The starting design was an 87-residue minibinder whose three helices and long loop lay against the [ribosomal protein bS18]-alanine N-acetyltransferase of Pseudomonadota.

Target sequence: MVSPRVMTNKDLQLVHNIECSANQFPWTLKNFSDSLDAGHYAWVYSDAYDVVLGYAIVQLVLDEAHLLNLCVRPDMQRQGYGRFILEHIIDFSKARSASIVVLEVRESNKKAQNLYEQLGFNEMSVRRAYYPAENGRENAILMGLDLSMLSIFGDI

Starting binder sequence: MTKEEKLEKLERKKELVLKKSKERLELLEYYKKNPKEYAKLIKPRPHQYGSNEPTAEEFDQRAEGQRKIAKQFVGLIIKEMIEVLNE

Computed backbone of the complex, before any changes:
């Protein structure tokens, strides 16, 4: 059972350690603290043994929920936790009356793109040279899950 | 519901999908012409990947993505209409 709770400043060192272990170009500790100070919505997620397995950060802008960061510990991946976190974010976004959930993902990260597509996200645009990479920069794919359209369609 | 009631409900859903798509396309066109206003809305953003100000090309791609999403949902609704007609 995965249990979400609100991320606080007490979590930031652990979250940053996970971020550094999972990403070649990680957010800094200051990036995380600035997100909390800006009032972004942030959660840590724990397994049935209260071990933190991941986190997510969402910014609400107008009627859009922007998934700014989602990460599962590398040693706990491929167990459905990424899907659980996404489903929680989708439910949160619906509860806040967001019309769409949007995110950026590395063009090379086909695994994450496939997961997003399975949950109904569609590719919307390409942000050229958005991400840092070892020998230059990498494109981002902007993906969106249109909650307003899903609501209309699902009400049959 | 009767077959007629199902079809009427599906037609209203199709109209609403198209209306919502039009509203979002108009907003995207507004921010394409006013990209600094969009950049202000998404501040502060703590990570440093890319610009806060999308290019005109990025807004055009978003508009095309929105049209694709709307077309997909209209297609699903039409498929359901056909299924109701074949009941």
């Amino acid at each position: 059972m995965v249990s979400p709770r609100v991320m606080t400043n007490k979590d930031l060192q652990l979250v940053h350690n996970i971020e550094c272990s999972a990403n070649q170009f990680p957010w800094t500790l200051k990036n995380f603290s600035d997100s909390l100070d800006a009032g972004h919505y942030a959660w840590v997620y724990s397994d049935a043994y209260d071990v933190v397995l991941g986190y997510a950060i969402v910014q609400l802008v107008l009627d859009e929920a922007h998934l700014l960061n989602l990460c599962v510990r590398p040693d706990m991946q491929r167990q459905g936790y990424g899907r659980f976190i996404l489903e929680h974010i989708i439910d949160f976004s619906k509860a806040r009356s967001a019309s769409i959930v949007v995110l950026e993902v590395r063009e090379s990260n086909k695994k994450a793109q496939n997961l997003y597509e399975q949950l109904g996200f569609n590719e919307m645009s390409v942000r050229r040279a958005y991400y840092p990479a070892e020998n230059g920069r990498e494109n981002a794919i902007l993906m969106g899950l249109d909650l307003s359209m899903l609501s209309i369609f699902g009400d049959i | 519901m009767t077959k007629e009631e199902k079809l009427e409900k599906l037609e209203r859903k199709k109209e609403l999908v198209l209306k919502k798509s039009k509203e979002r396309l108009e907003l995207l066109e507004y921010y394409k012409k006013n990209p600094k206003e969009y950049a202000k809305l998404i501040k502060p953003r703590p990570h440093q990947y890319g610009s806060n100000e999308p290019t005109a090309e990025e807004f055009d791609q978003r508009a095309e993505g929105q049209r694709k999403i709307a077309k997909q949902f209209v297609g699903l609704i039409i498929k359901e209409m056909i299924e109701v007609l074949n009941e």

Binder helices 1 and 3 met the target's hydrophobic C-terminal segment, from M149 to I156, while helix 2 rested on target V61 and L62. The loop reached target W27, H66 and Y130, and the beginning of helix 3 followed the target strand from N122 to R127. All structures and effects on binding described here were computational predictions, and none was measured.

In the first trial, F73I was put into binder helix 3, and predicted affinity held. The phenylalanine had rested against target M149, L150 and F153, whereas the smaller isoleucine reached only L150. Contacts shifted elsewhere: binder K20 and R24 found new partners, while binder L16 and Q61 lost theirs. These changes may have offset one another, and the starting design remained the current lead.

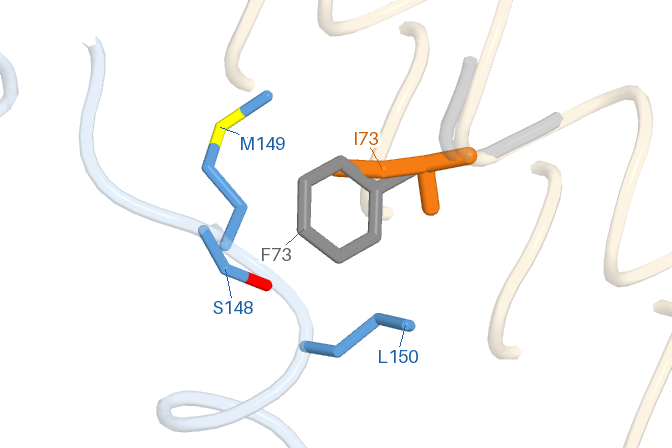
F73I beside target S148, M149 and L150, with the old binder laid onto the new pose, the old side chain in gray, the new one in orange and target residues in blue. Only one of the repeated predictions is pictured each time, with dashes for its possible hydrogen bonds; the description keeps to bonds found in a majority of the models.

Modelled binding under F73Y was preserved. Tyrosine kept the ring's contacts with target M149, L150 and F153, so the patch appeared to accept an added hydroxyl without rewarding it. The substitution was not retained.

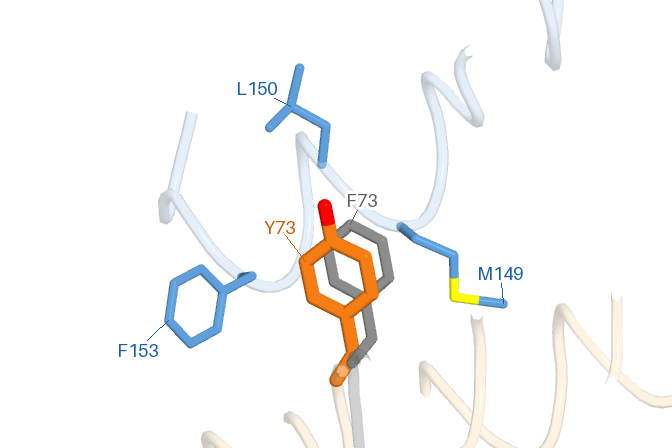
F73Y with target M149, L150 and F153.

The substitution K43A, in helix 2, was computed to be favorable for binding. Both lysine and alanine only grazed target Q59, so direct contacts did not explain the gain. In the adjoining binder loop, however, H47 gained a hydrogen bond to target W27 and contact with target N31, while P46 moved from target W27 to D34. Removing the long, charged side chain may have let the loop settle differently. This variant became the current lead.

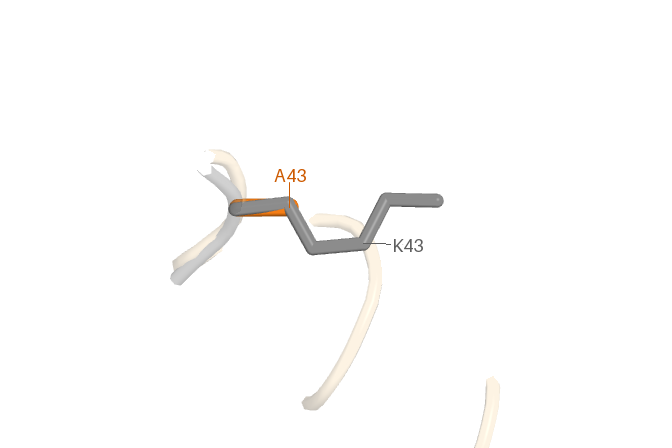
K43A, with no target residue near enough to be drawn.

The E80Q variant was predicted to bind about as strongly as the current lead. Near the end of helix 3, glutamine leaned on target F153, which the glutamate only brushed in this design. Neither the closer contact nor the removal of charge brought an evident benefit, and E80 was kept.

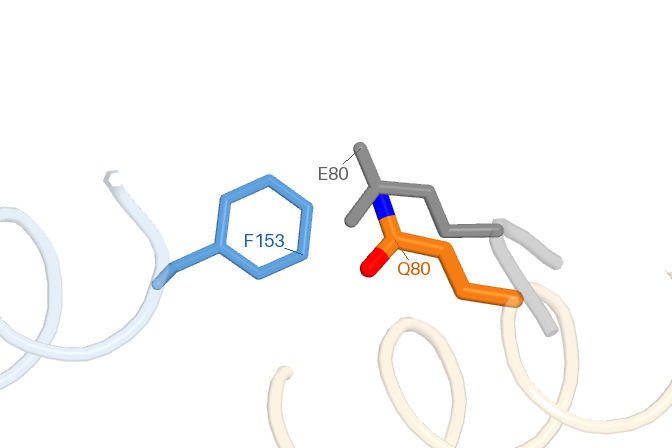
E80Q beside target F153.

The model suggested that Q61K, earlier in helix 3, hindered recognition of the target. Glutamine had lain against target S125 and hydrogen-bonded to the backbone of V126; lysine kept only the S125 contact. An amide suits the exposed edge of a strand, and its loss probably mattered, as may the arrival of a positive charge near target R127. The substitution was discarded.

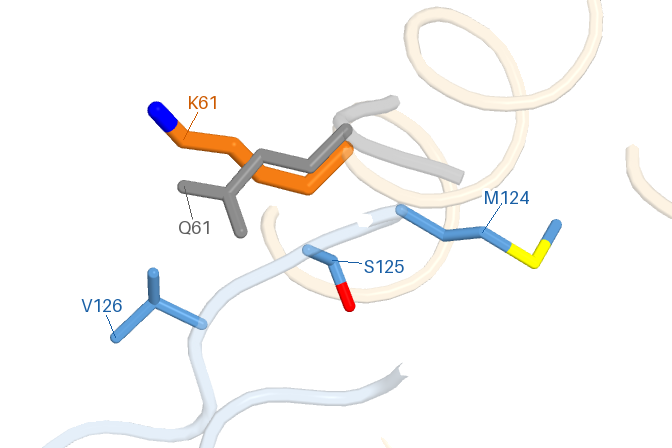
Q61K with target M124, S125 and V126.

In the next modelled complex, L27Q and P54F together tightened binding. Neither original residue had made steady contact with the target. Glutamine in helix 1 now lightly touched target L62, D63 and E64, while phenylalanine in the loop lay against target R127 and L142, where a flat ring could cover both an arginine and an aliphatic side chain. Hydrogen bonds also appeared from binder Y38, G50 and Q61 to target E64, Y130 and S125, respectively. The substitutions could not be credited separately, and both joined K43A in the current lead.

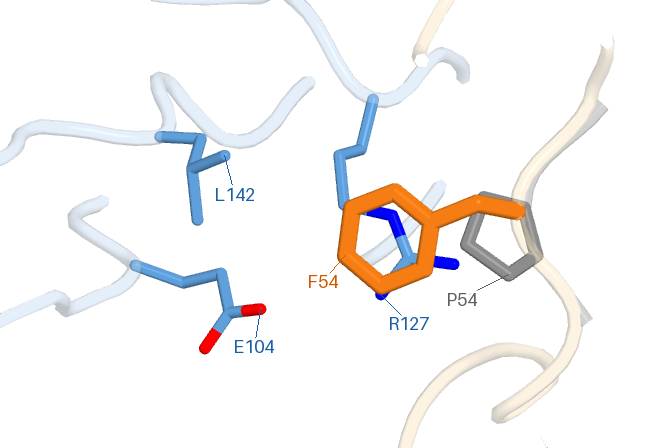
P54F with target E104, R127 and L142.

When E58F and I69E were introduced into helix 3, predicted affinity fell sharply. Phenylalanine at position 58 contacted target S125, R127 and L142 but gave up the glutamate's salt bridge to R127. At position 69, an isoleucine resting on target N122 became a carboxylate beside target D146. The pair thus removed an attraction and probably added a repulsion, although this trial could not apportion the cost. Neither was kept.

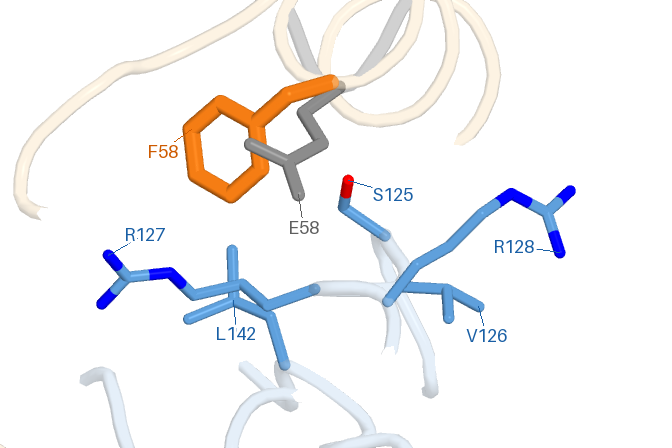
E58F with target S125, V126, R127, R128 and L142.

Computed binding under E58S was impaired. Serine hydrogen-bonded to target S125 but, being short and neutral, replaced neither the salt bridge nor the packing with target R127. The backbone hydrogen bond between binder G50 and target Y130 also disappeared. Together with the preceding trial, this suggested that the arginine was best met by an acidic partner, and E58 stayed.

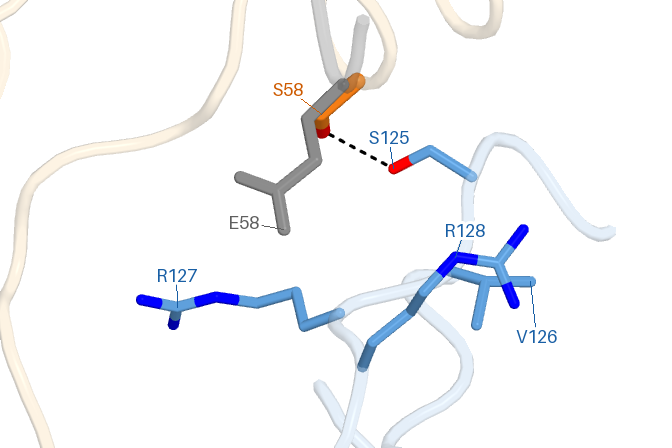
E58S with target S125, V126, R127 and R128.

The combination of I69P and F73V was predicted to be neutral for binding. Proline touched target D146 in place of N122, and valine maintained the contacts with target M149, L150 and F153. Proline usually strains a helix, but any such cost may have been balanced by new contacts from binder K20, G65 and Q66. The current lead was unchanged.

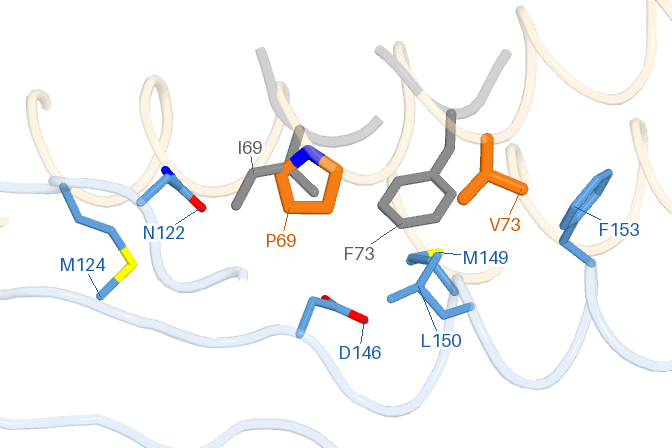
I69P and F73V with target N122, M124, D146, M149, L150 and F153.

The variant carrying V17Y and F54T was expected to bind far less strongly. In helix 1, valine had fitted against target M149 and I152, whereas the bulkier tyrosine left them and hydrogen-bonded to target D146. In the loop, threonine lost target L142 and scarcely reached R127, and the backbone of binder S51 lost its hydrogen bond to that arginine. Reduced nonpolar packing at either site could have been responsible, and both substitutions were dropped.

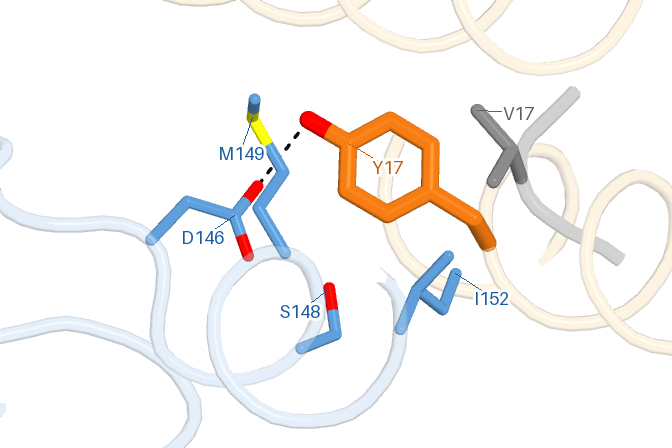
V17Y with target D146, S148, M149 and I152.

According to the model, I69E on its own hindered recognition of the target. The glutamate again gave up target N122 and sat near the negative charge of D146. Because the proline variant had also left N122 without a net penalty, repulsion was the likelier cause. The decline was smaller than with E58F present, implying that both substitutions had contributed to that earlier loss. I69 was retained.

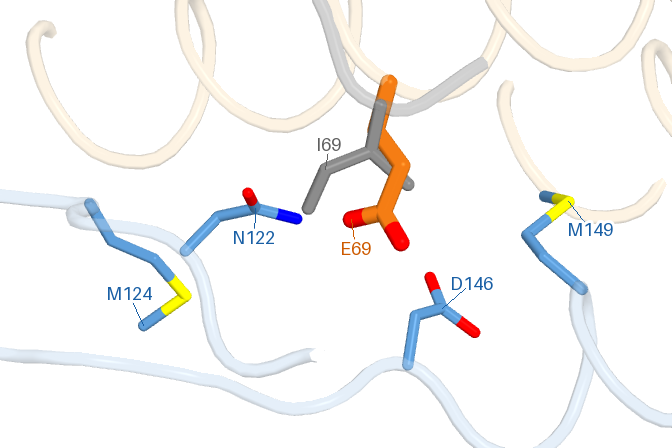
I69E with target N122, M124, D146 and M149.

The modelled complex indicated that E80I did not appreciably change binding. Isoleucine kept the glutamate's contact with target F153 and also reached I156, but this extra hydrophobic contact brought no clear advantage, and the substitution was not adopted.

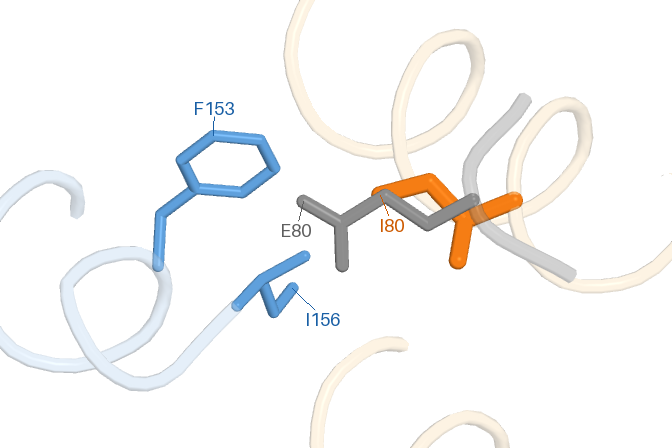
E80I with target F153 and I156.

With E80S in the binder, predicted affinity also held. The short serine lost target F153 and only skimmed I156. Since acidic, amide, branched and small polar side chains had all fared alike, position 80 appeared to contribute little. The current lead stood.

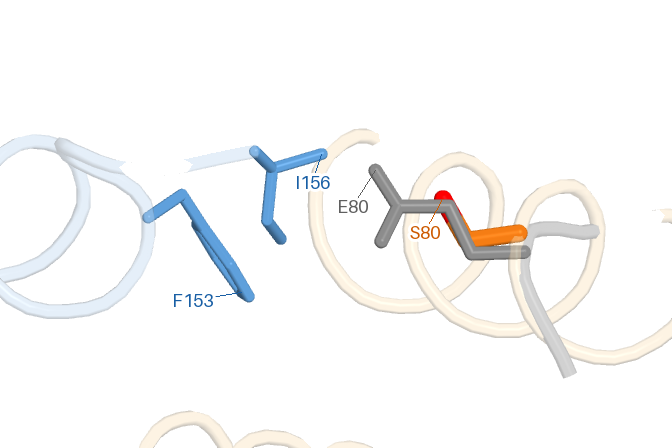
E80S with target F153 and I156.

Binding under I77F, one turn earlier in helix 3, was preserved in the prediction. Isoleucine had contacted target F153, and the larger ring extended to I152 as well. The site seemed to have room for more bulk without needing it, and I77 remained.

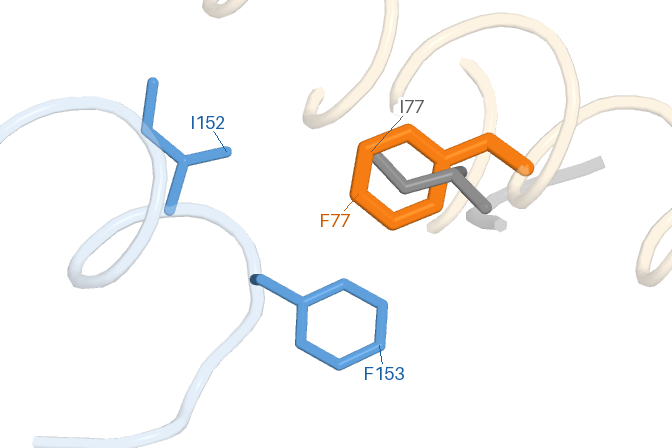
I77F with target I152 and F153.

The computed effect of G65A, within helix 3, was favorable for binding. Glycine had hardly reached target M124, whereas the alanine methyl group settled against it. Alanine also favors a helix more than glycine does, so both packing and local rigidity may have helped. The gain came despite loss of the hydrogen bond from binder Q61 to target S125, and G65A entered the current lead.

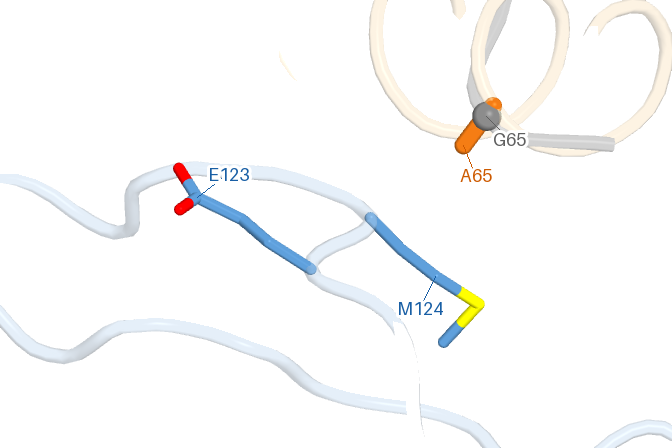
G65A with target E123 and M124.

The S21V variant was predicted to bind about as strongly as this new lead. At this helix 1 position, serine and valine alike made only glancing contact with target M149. Elsewhere, binder R62, Q66 and I69 gained contact with target M124, while binder F54 and R62 lost target L142, perhaps an even exchange. The substitution was not carried forward.

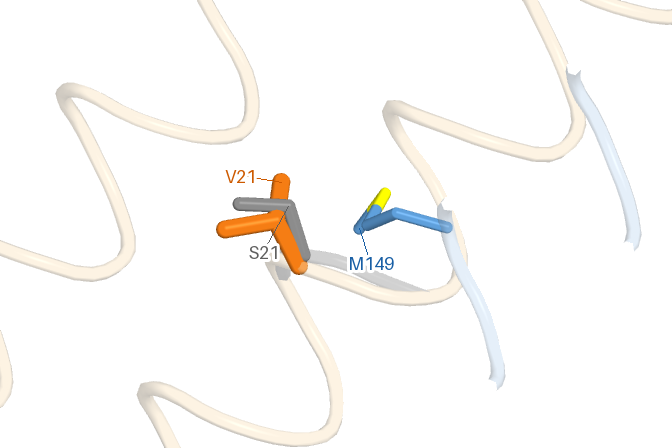
S21V beside target M149.

The best design overall therefore carried L27Q, K43A, P54F and G65A. It was predicted to bind far better than the starting design, and its interface was modelled with confidence.

Final binder sequence: MTKEEKLEKLERKKELVLKKSKERLEQLEYYKKNPKEYAKLIAPRPHQYGSNEFTAEEFDQRAEAQRKIAKQFVGLIIKEMIEVLNE

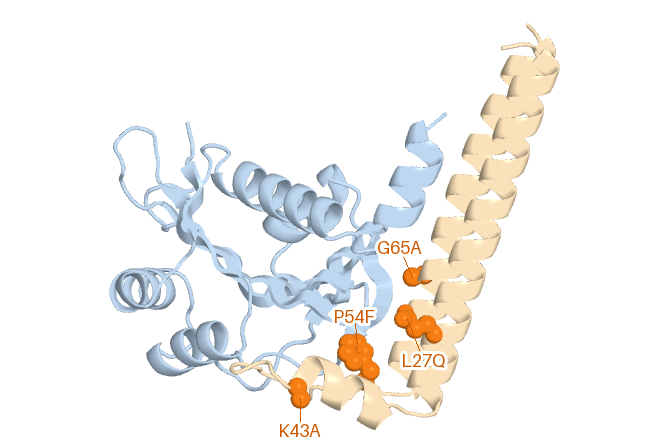
The whole final complex, with the target in pale blue, the binder in pale orange and the side chains that differ from the start as orange spheres.

Taken together, the predictions favored a binder closely matched to the target strand from N122 to R127. On the binder, this meant an acid at position 58 for target R127, an amide at 61 for the backbone of target V126, a small nonpolar side chain at 65 for target M124, and an uncharged residue at 69. Alanine was preferred to lysine at binder position 43, just before the loop whose R45 and Y49 lay in the interface but were never varied. An aromatic ring at 54 over target R127 and L142, glutamine at 27, and a compact hydrophobic residue at 17 against target M149 and I152 also appeared favorable, though only on the evidence of paired substitutions.

Around target F153 the predictions were more permissive, accepting different hydrophobic side chains at binder positions 73 and 77 and every residue tried at 80. They disfavored placing an acid beside target D146, removing the acidic partner of target R127, putting lysine at binder position 61, and giving up the nonpolar packing of binder positions 17 and 54 together.